Scientist: The target is a transposase from Pseudomonadota, possibly just one domain of it: MPAVKWSAQEKHFPGHNSYTPGRSVLSSDPRKLAESAGTGQQVGNIPLGMPGSKERVNFGGPIGTYIDGAGVATPTANEIIHYSKDGIHIVPVRP

The starting minibinder is: DEYERLVKELAKILLEIKKKYGKKLYDFIIEAISKYEGQYEEEFHKNLSKFKIESKLYKKLAVVMGEASDDSNDPKKLAKLLEKLVEKELQ

Predicted complex (target, then binder):
């Protein structure tokens, strides 16, 4: 099972130094959300699970806040799982 | 180190993209790097698909761009460095 890549994941927690305004905010435990890896829809043309692949998952209830290009915040149940050789990280995305 | 290797590799990929696919695609990718936040992947890949990038190059870009961007704490600085490296190779 892929582990969470914390250096990337921390960028989506406002309490961390690597967070910058404009990034979507994850408000659920990424380790818990990672249990759904492989169950969603492939984003892009890299086979799901391979480094560089992306996956949309809908959890049915809010997991964080999506921030759009204009800075507007929207609660969301949707995420994209980013796959890399060092693990995954989870980003809340548009509903 | 590994970050420096990734940045140099990404610059080579971007140079190839600029030469093969033109300035418009190159500028789009540089802007995406400068604003990398990870929540606009669907829009990014949808727009990327319009250029019909050769499969092997597309995969290299996606992997190396993702890794370099994940390891960078300053996406704007990364994008400026990449532009500098690409311009140096075009001289």
């Amino acid at each position: 099972m892929p582990a969470v890549k914390w250096s990337a994941q921390e960028k989506h927690f406002p309490g961390h130094n690597s967070y910058t305004p404009g990034r979507s905010v994850l408000s659920s435990d990424p380790r818990k959300l990672a249990e759904s890896a492989g169950t969603g829809q492939q984003v892009g043309n890299i086979p799901l699970g391979m480094p560089g692949s992306k996956e949309r998952v809908n959890f049915g209830g809010p997991i964080g806040t999506y921030i759009d290009g204009a800075g507007v915040a929207t609660p969301t149940a949707n995420e994209i799982i980013h796959y890399s050789k060092d693990g995954i990280h989870i980003v809340p995305v548009r509903p | 180190d590994e970050y420096e290797r990734l940045v140099k590799e990404l610059a080579k990929i971007l140079l190839e993209i600029k030469k093969k696919y033109g300035k418009k695609l190159y500028d789009f990718i540089i802007e995406a790097i400068s604003k990398y936040e990870g929540q606009y992947e669907e829009e990014f890949h949808k727009n990327l698909s319009k250029f019909k990038i050769e499969s092997k190059l597309y995969k290299k870009l996606a992997v190396v761009m993702g890794e370099a961007s994940d390891d960078s704490n300053d996406p704007k600085k990364l994008a400026k460095l990449l532009e500098k490296l690409v311009e140096k190779e075009l001289q």

Colleague: All structures and outcomes here are computed by comparing predicted interfaces, and none is measured.

Scientist: Are E2I, R5K, Y36F and E42K predicted to let the binder engage the target more strongly?

Colleague: No, far less strongly. The model cannot place this variant reliably. In the starting design, binder Glu2 forms a salt bridge with target Lys85, and binder Glu42 with target Arg56 and Arg94. Isoleucine cannot pair that way, and lysine would face like charges. Either could matter, as could the other mutations.

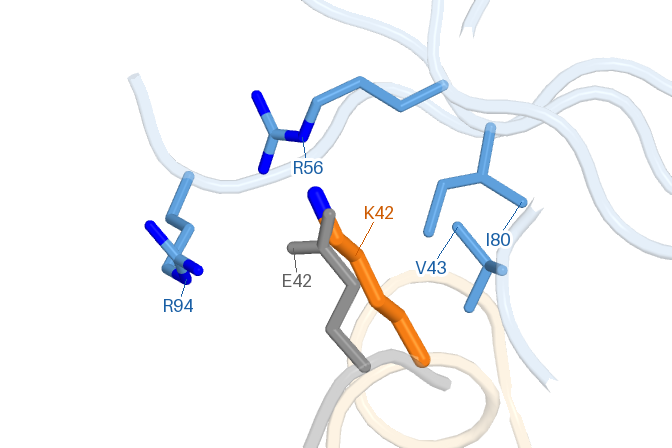
E42K laid onto the earlier pose near target Val43, Arg56, Ile80 and Arg94, with the old side chain gray, the new one orange and target residues blue. Dashes in these pictures mark polar contacts in a single prediction; the text goes by what most predictions agree on, which may be fewer bonds.

Scientist: Tell me plainly whether Y36A, E42V, E43S and K59Y help or harm predicted binding.

Colleague: They harm it badly. Valine at binder position 42, in helix 3, keeps touching target Val43 but gives up the arginine salt bridges, and Ser43 loses a faint contact with target Arg94. Binder Ala36 and Tyr59 settle against target Gly22 and Ile46, but the pose shifts. That packing seems a poor exchange for charge pairing.

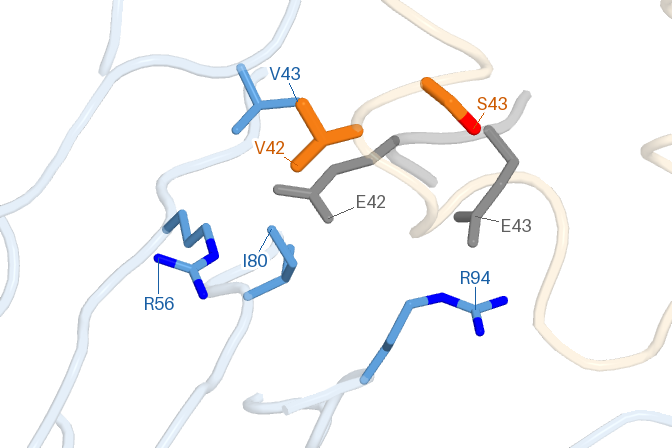
E42V and E43S with target Val43, Arg56, Ile80 and Arg94.

Scientist: In the model, do Y36R, E37Q, E43L and K59A tighten or loosen the complex?

Colleague: They loosen it greatly, leaving no trustworthy arrangement. Binder loop residues Tyr36 and Glu37 originally lie against target Arg23. Adding an arginine and removing an acid there may be unfavorable, though no mutation is isolated.

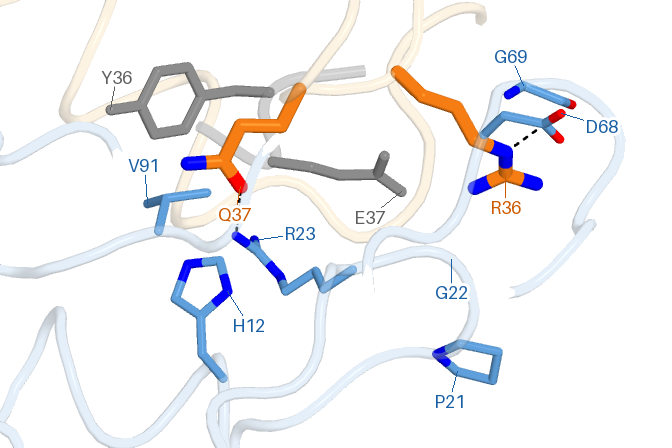
E37Q and Y36R with target His12, Gly22, Arg23 and nearby residues.

Scientist: Would E2D, Y36N, Y40F and Y58L be expected to help or hurt the interaction?

Colleague: Hurt, severely. Binder Tyr40 hydrogen-bonds to the target backbone from Ile67 to Gly69, and Tyr58 to that of Asn45. Phenylalanine and leucine lack the hydroxyl, and those bonds vanish. The shorter binder Asp2 also loses target Lys85. Binder Asn36 bonds to the backbone of target Gly22, apparently without compensating.

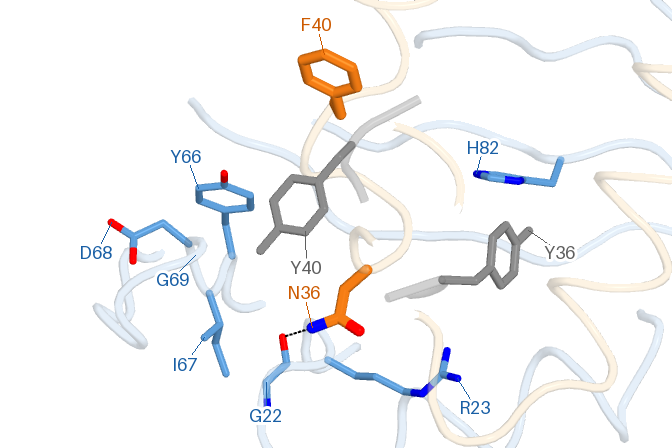
Y40F and Y36N with target Gly22, Arg23 and Tyr66 through Gly69.

Scientist: Should Y36P, Q39E, I53V and A62G give stronger predicted engagement?

Colleague: No, weaker. Binder loop residue Gln39 hydrogen-bonds to target Gly22, Ser24 and Ile67, whereas glutamate only grazes the target in a shifted pose. Losing the amide's hydrogen-bond donor may contribute. Binder Pro36 only brushes target Gly22, and contacts at binder positions 53 and 62 remain negligible.

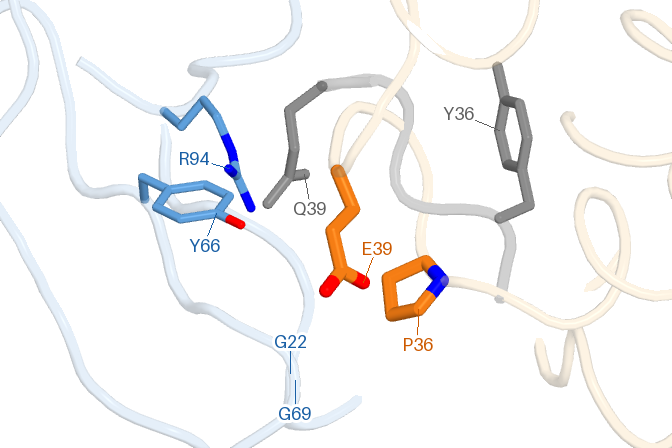
Q39E and Y36P, with the old binder laid onto the new pose, near target Gly22, Tyr66, Gly69 and Arg94.

Scientist: Plainly, do R5L and E67Y help or harm binding in the prediction?

Colleague: They do substantial harm. Leucine removes binder Arg5's like-charge encounter with target Lys85. Binder Tyr67, in helix 4, rests on target Ser84 and Lys85 and bonds to the latter's backbone. Both look attractive, while binder Gln39 loses a bond to target Ser24. The contacts don't explain so large a drop.

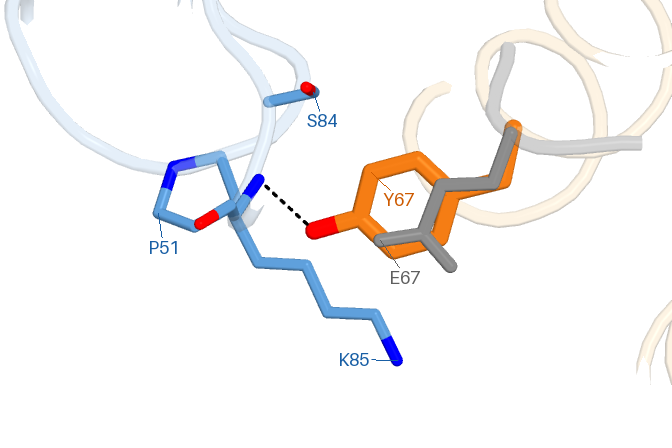
E67Y with target Pro51, Ser84 and Lys85.

Scientist: Do G38R, E42D, Y58F and D70N tighten or loosen the modelled complex?

Colleague: They loosen it sharply, and its geometry becomes uncertain. Binder Gly38 bonds through its backbone to target His82, where arginine may not fit. The other mutations shorten the acid facing the target's arginines, remove the hydroxyl that bonds to target Asn45, and neutralize an acid near target Lys11. Their effects can't be separated.

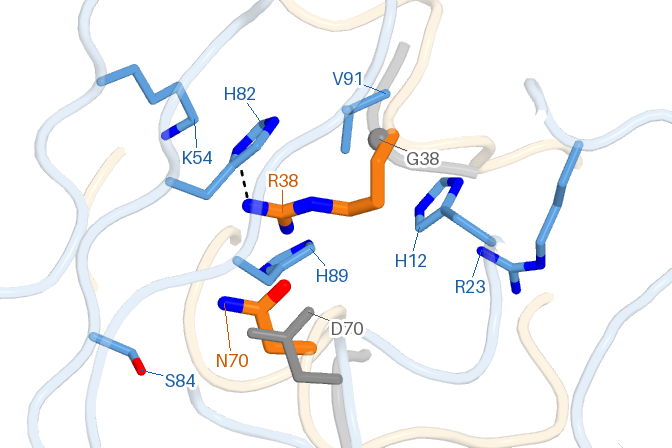
D70N and G38R with target His12, His82, Ser84, His89 and nearby residues.

Scientist: Would E2L, K59H, E67Q and D70E help or hurt, according to the model?

Colleague: Hurt, by a wide margin. The longer binder Glu70 gains a salt bridge with target Lys5 and a hydrogen bond to Ser84, and binder His59 meets target Ile46. But binder Leu2 and Gln67 largely let go of target Lys85, and binder Glu42 loses target Arg94. Local gains can accompany an overall loss.

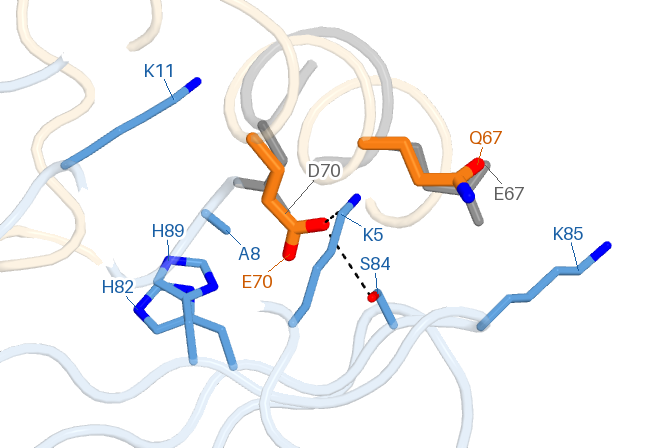
D70E and E67Q with target Lys5, Ala8, Lys11, Ser84 and Lys85.

Scientist: Will H45Y and E67D strengthen the predicted hold on the target?

Colleague: No, they weaken it considerably. Binder Tyr45, in helix 3, keeps histidine's contact with target Gly44 and adds Lys54, but the shorter binder Asp67 leaves target Lys85. Binder Gly38, Gln39 and Glu42 each lose polar contacts, so the disturbance seems to spread.

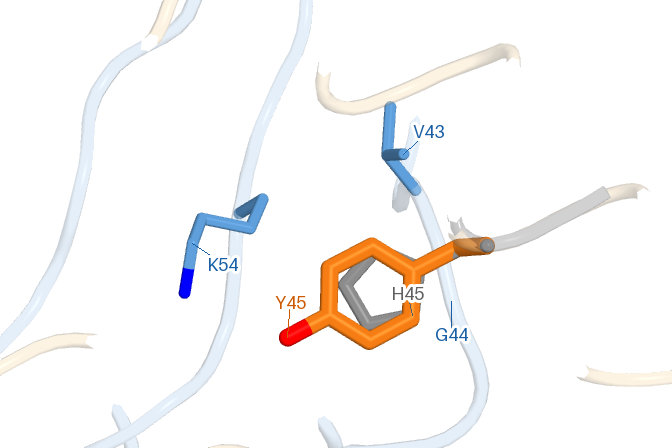
H45Y with target Val43, Gly44 and Lys54.

Scientist: Tell me whether Y36P, A62N, A68V and N73D help or harm computed binding.

Colleague: They help, and this becomes the working design. Binder loop residue Asn73 only skims the target, but aspartate forms a salt bridge with target Lys11, touches Ser18 and makes backbone hydrogen bonds with Thr20 and Arg23. An acid plausibly suits that basic patch. Binder Pro36 rests on target Gly22 and Arg23, binder Asn62 reaches target Ile46, and binder Val68 makes no lasting contact.

Binder Glu37 also gains bonds to target His12 and His82, though binder Glu2 and Gly38 lose their links to target Lys85 and His82. The credit belongs to the set, especially as Y36P also appears in a weaker variant.

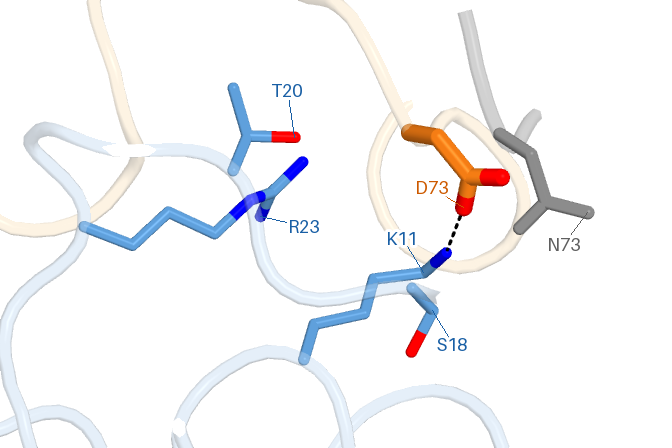
N73D with target Lys11, Ser18, Thr20 and Arg23.

Scientist: On that design, do Y40L, K59S, N62L and V63A tighten or loosen the predicted complex?

Colleague: They loosen it. Binder Leu62 touches target Ile46 just as asparagine does, and binder Ala63 meets target Pro51. Binder positions 40 and 59 have little contact before or after. The likelier cost is indirect, as binder Glu37 loses contacts with target His12, His82 and His89.

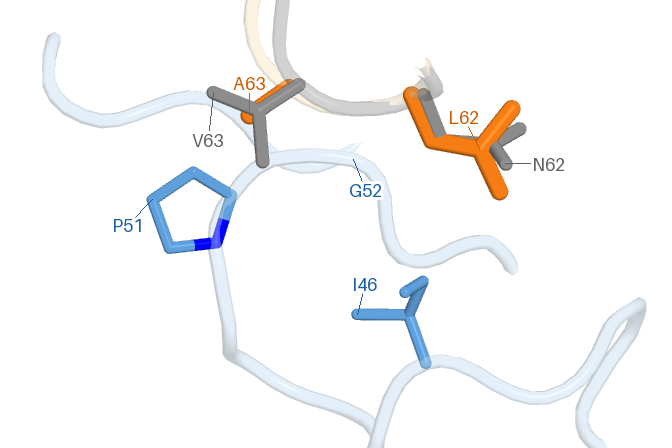
N62L and V63A with target Ile46, Pro51 and Gly52.

Scientist: Would E31N and K59E be expected to help or hurt?

Colleague: Help, and both join the working design. Binder position 31, in helix 2, stays clear of the target, and position 59, in helix 4, still only brushes target Ile46. Elsewhere, binder Gln39 gains contact with target Gly69, and binder Glu41 with target Val93. The mutated residues' own contacts don't explain the gain.

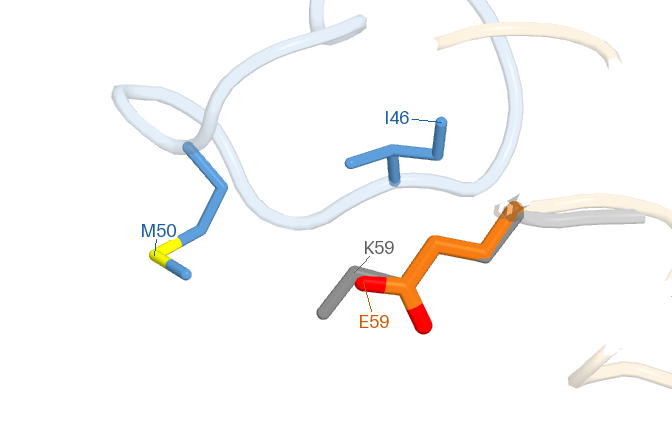
K59E with target Ile46 and Met50.

Scientist: Do P36E, E37K, G38M and V63S make the modelled engagement stronger?

Colleague: No, much weaker, with no dependable placement. In the working design, binder Glu37 hydrogen-bonds to target His12, His82 and His89. Lysine cannot accept hydrogen bonds as a carboxylate does, and replacing the neighboring proline and glycine may reshape the binder's loop.

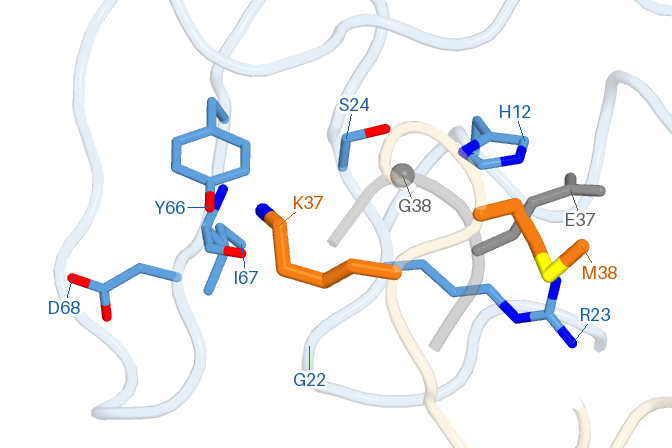
E37K and G38M laid onto the earlier pose near target His12, Arg23, Ser24 and Tyr66.

Scientist: Put plainly, do E41D, E42R, E43Q and D70K help or harm predicted binding?

Colleague: They harm it greatly, and the model finds no convincing complex. Binder Glu41, Glu42, Glu43 and Asp70 pair with target Lys54, Arg56, Arg94 and Lys5, respectively. Shortening, neutralizing or reversing these acids together probably undoes that charge matching.

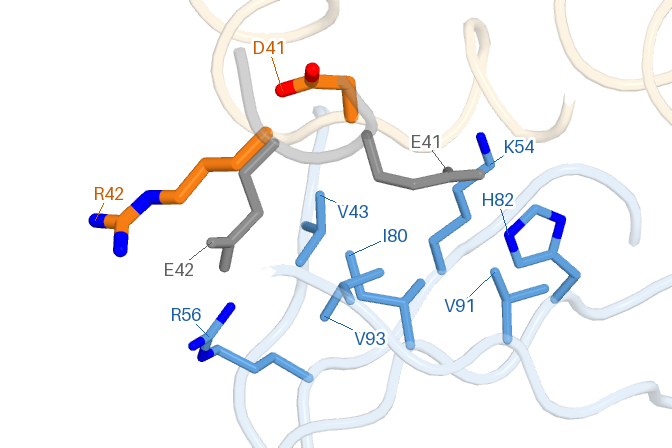
E42R and E41D laid onto the earlier pose near target Lys54, Arg56, Ile80 and His82.

Scientist: Computationally, do G38T, E42A, N62E and E67M tighten or loosen the complex?

Colleague: They loosen it drastically, leaving the pose unresolved. Alanine and methionine cannot keep the salt bridges from binder Glu42 to target Arg56 and from binder Glu67 to target Lys5. Binder Thr38 may crowd the loop, and binder Glu62 would put a charge beside hydrophobic target Ile46.

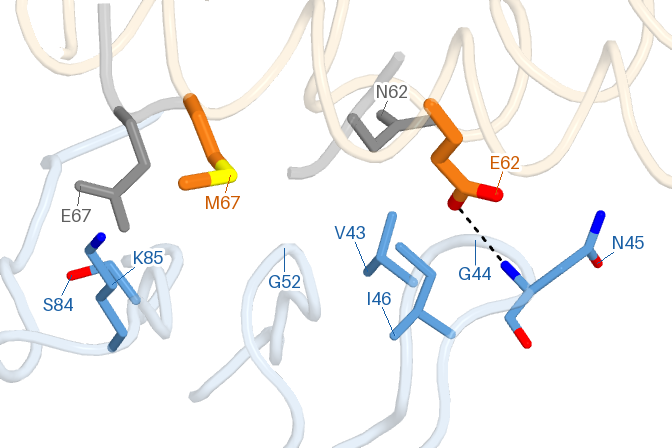
N62E and E67M with target Ile46, Gly52, Ser84, Lys85 and nearby residues.

Scientist: Would G38K, E41L, E59R and D70T help or hurt the predicted interaction?

Colleague: Hurt, heavily, again without a reliable pose. Binder Leu41 and Thr70 cannot form salt bridges with target Lys54 and Lys5, while binder Lys38 and Arg59 add positive charge against a site rich in basic residues. Any of these could contribute.

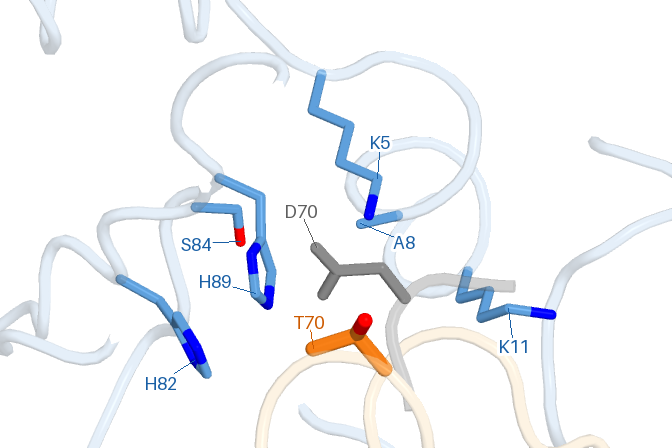
D70T with target Lys5, Ala8, Lys11 and nearby residues.

Scientist: Which design comes out best overall?

Colleague: The one carrying E31N, Y36P, K59E, A62N, A68V and N73D. It is predicted to bind better than the start, with a confidently modelled interface: DEYERLVKELAKILLEIKKKYGKKLYDFIINAISKPEGQYEEEFHKNLSKFKIESKLYEKLNVVMGEVSDDSDDPKKLAKLLEKLVEKELQ

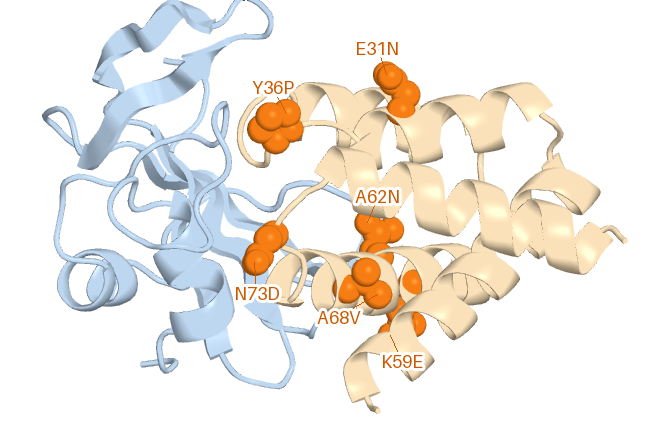
The whole final complex, with the target pale blue, the binder pale orange and side chains that differ from the start as orange spheres.

Scientist: What does this target want from a binder?

Colleague: The predictions favor well-placed acids. Binder Glu37 meets the target's histidines, and binder Glu41, Glu42 and Glu43 pair with target Lys54, Arg56 and Arg94. Binder Glu67 and Asp70 share target Lys5, and binder Asp73 takes target Lys11. Around them, the model favors hydrogen-bonding side chains, with binder His45 at target Lys54 and binder Tyr58 at target Asn45, plus a binder loop holding Pro36, Gly38 and Gln39.

The predictions argue against giving binder position 38 a side chain, and against reversing, removing or resizing those acids, even when new contacts appear. Because the mutations come in groups, each single-position preference remains an inference.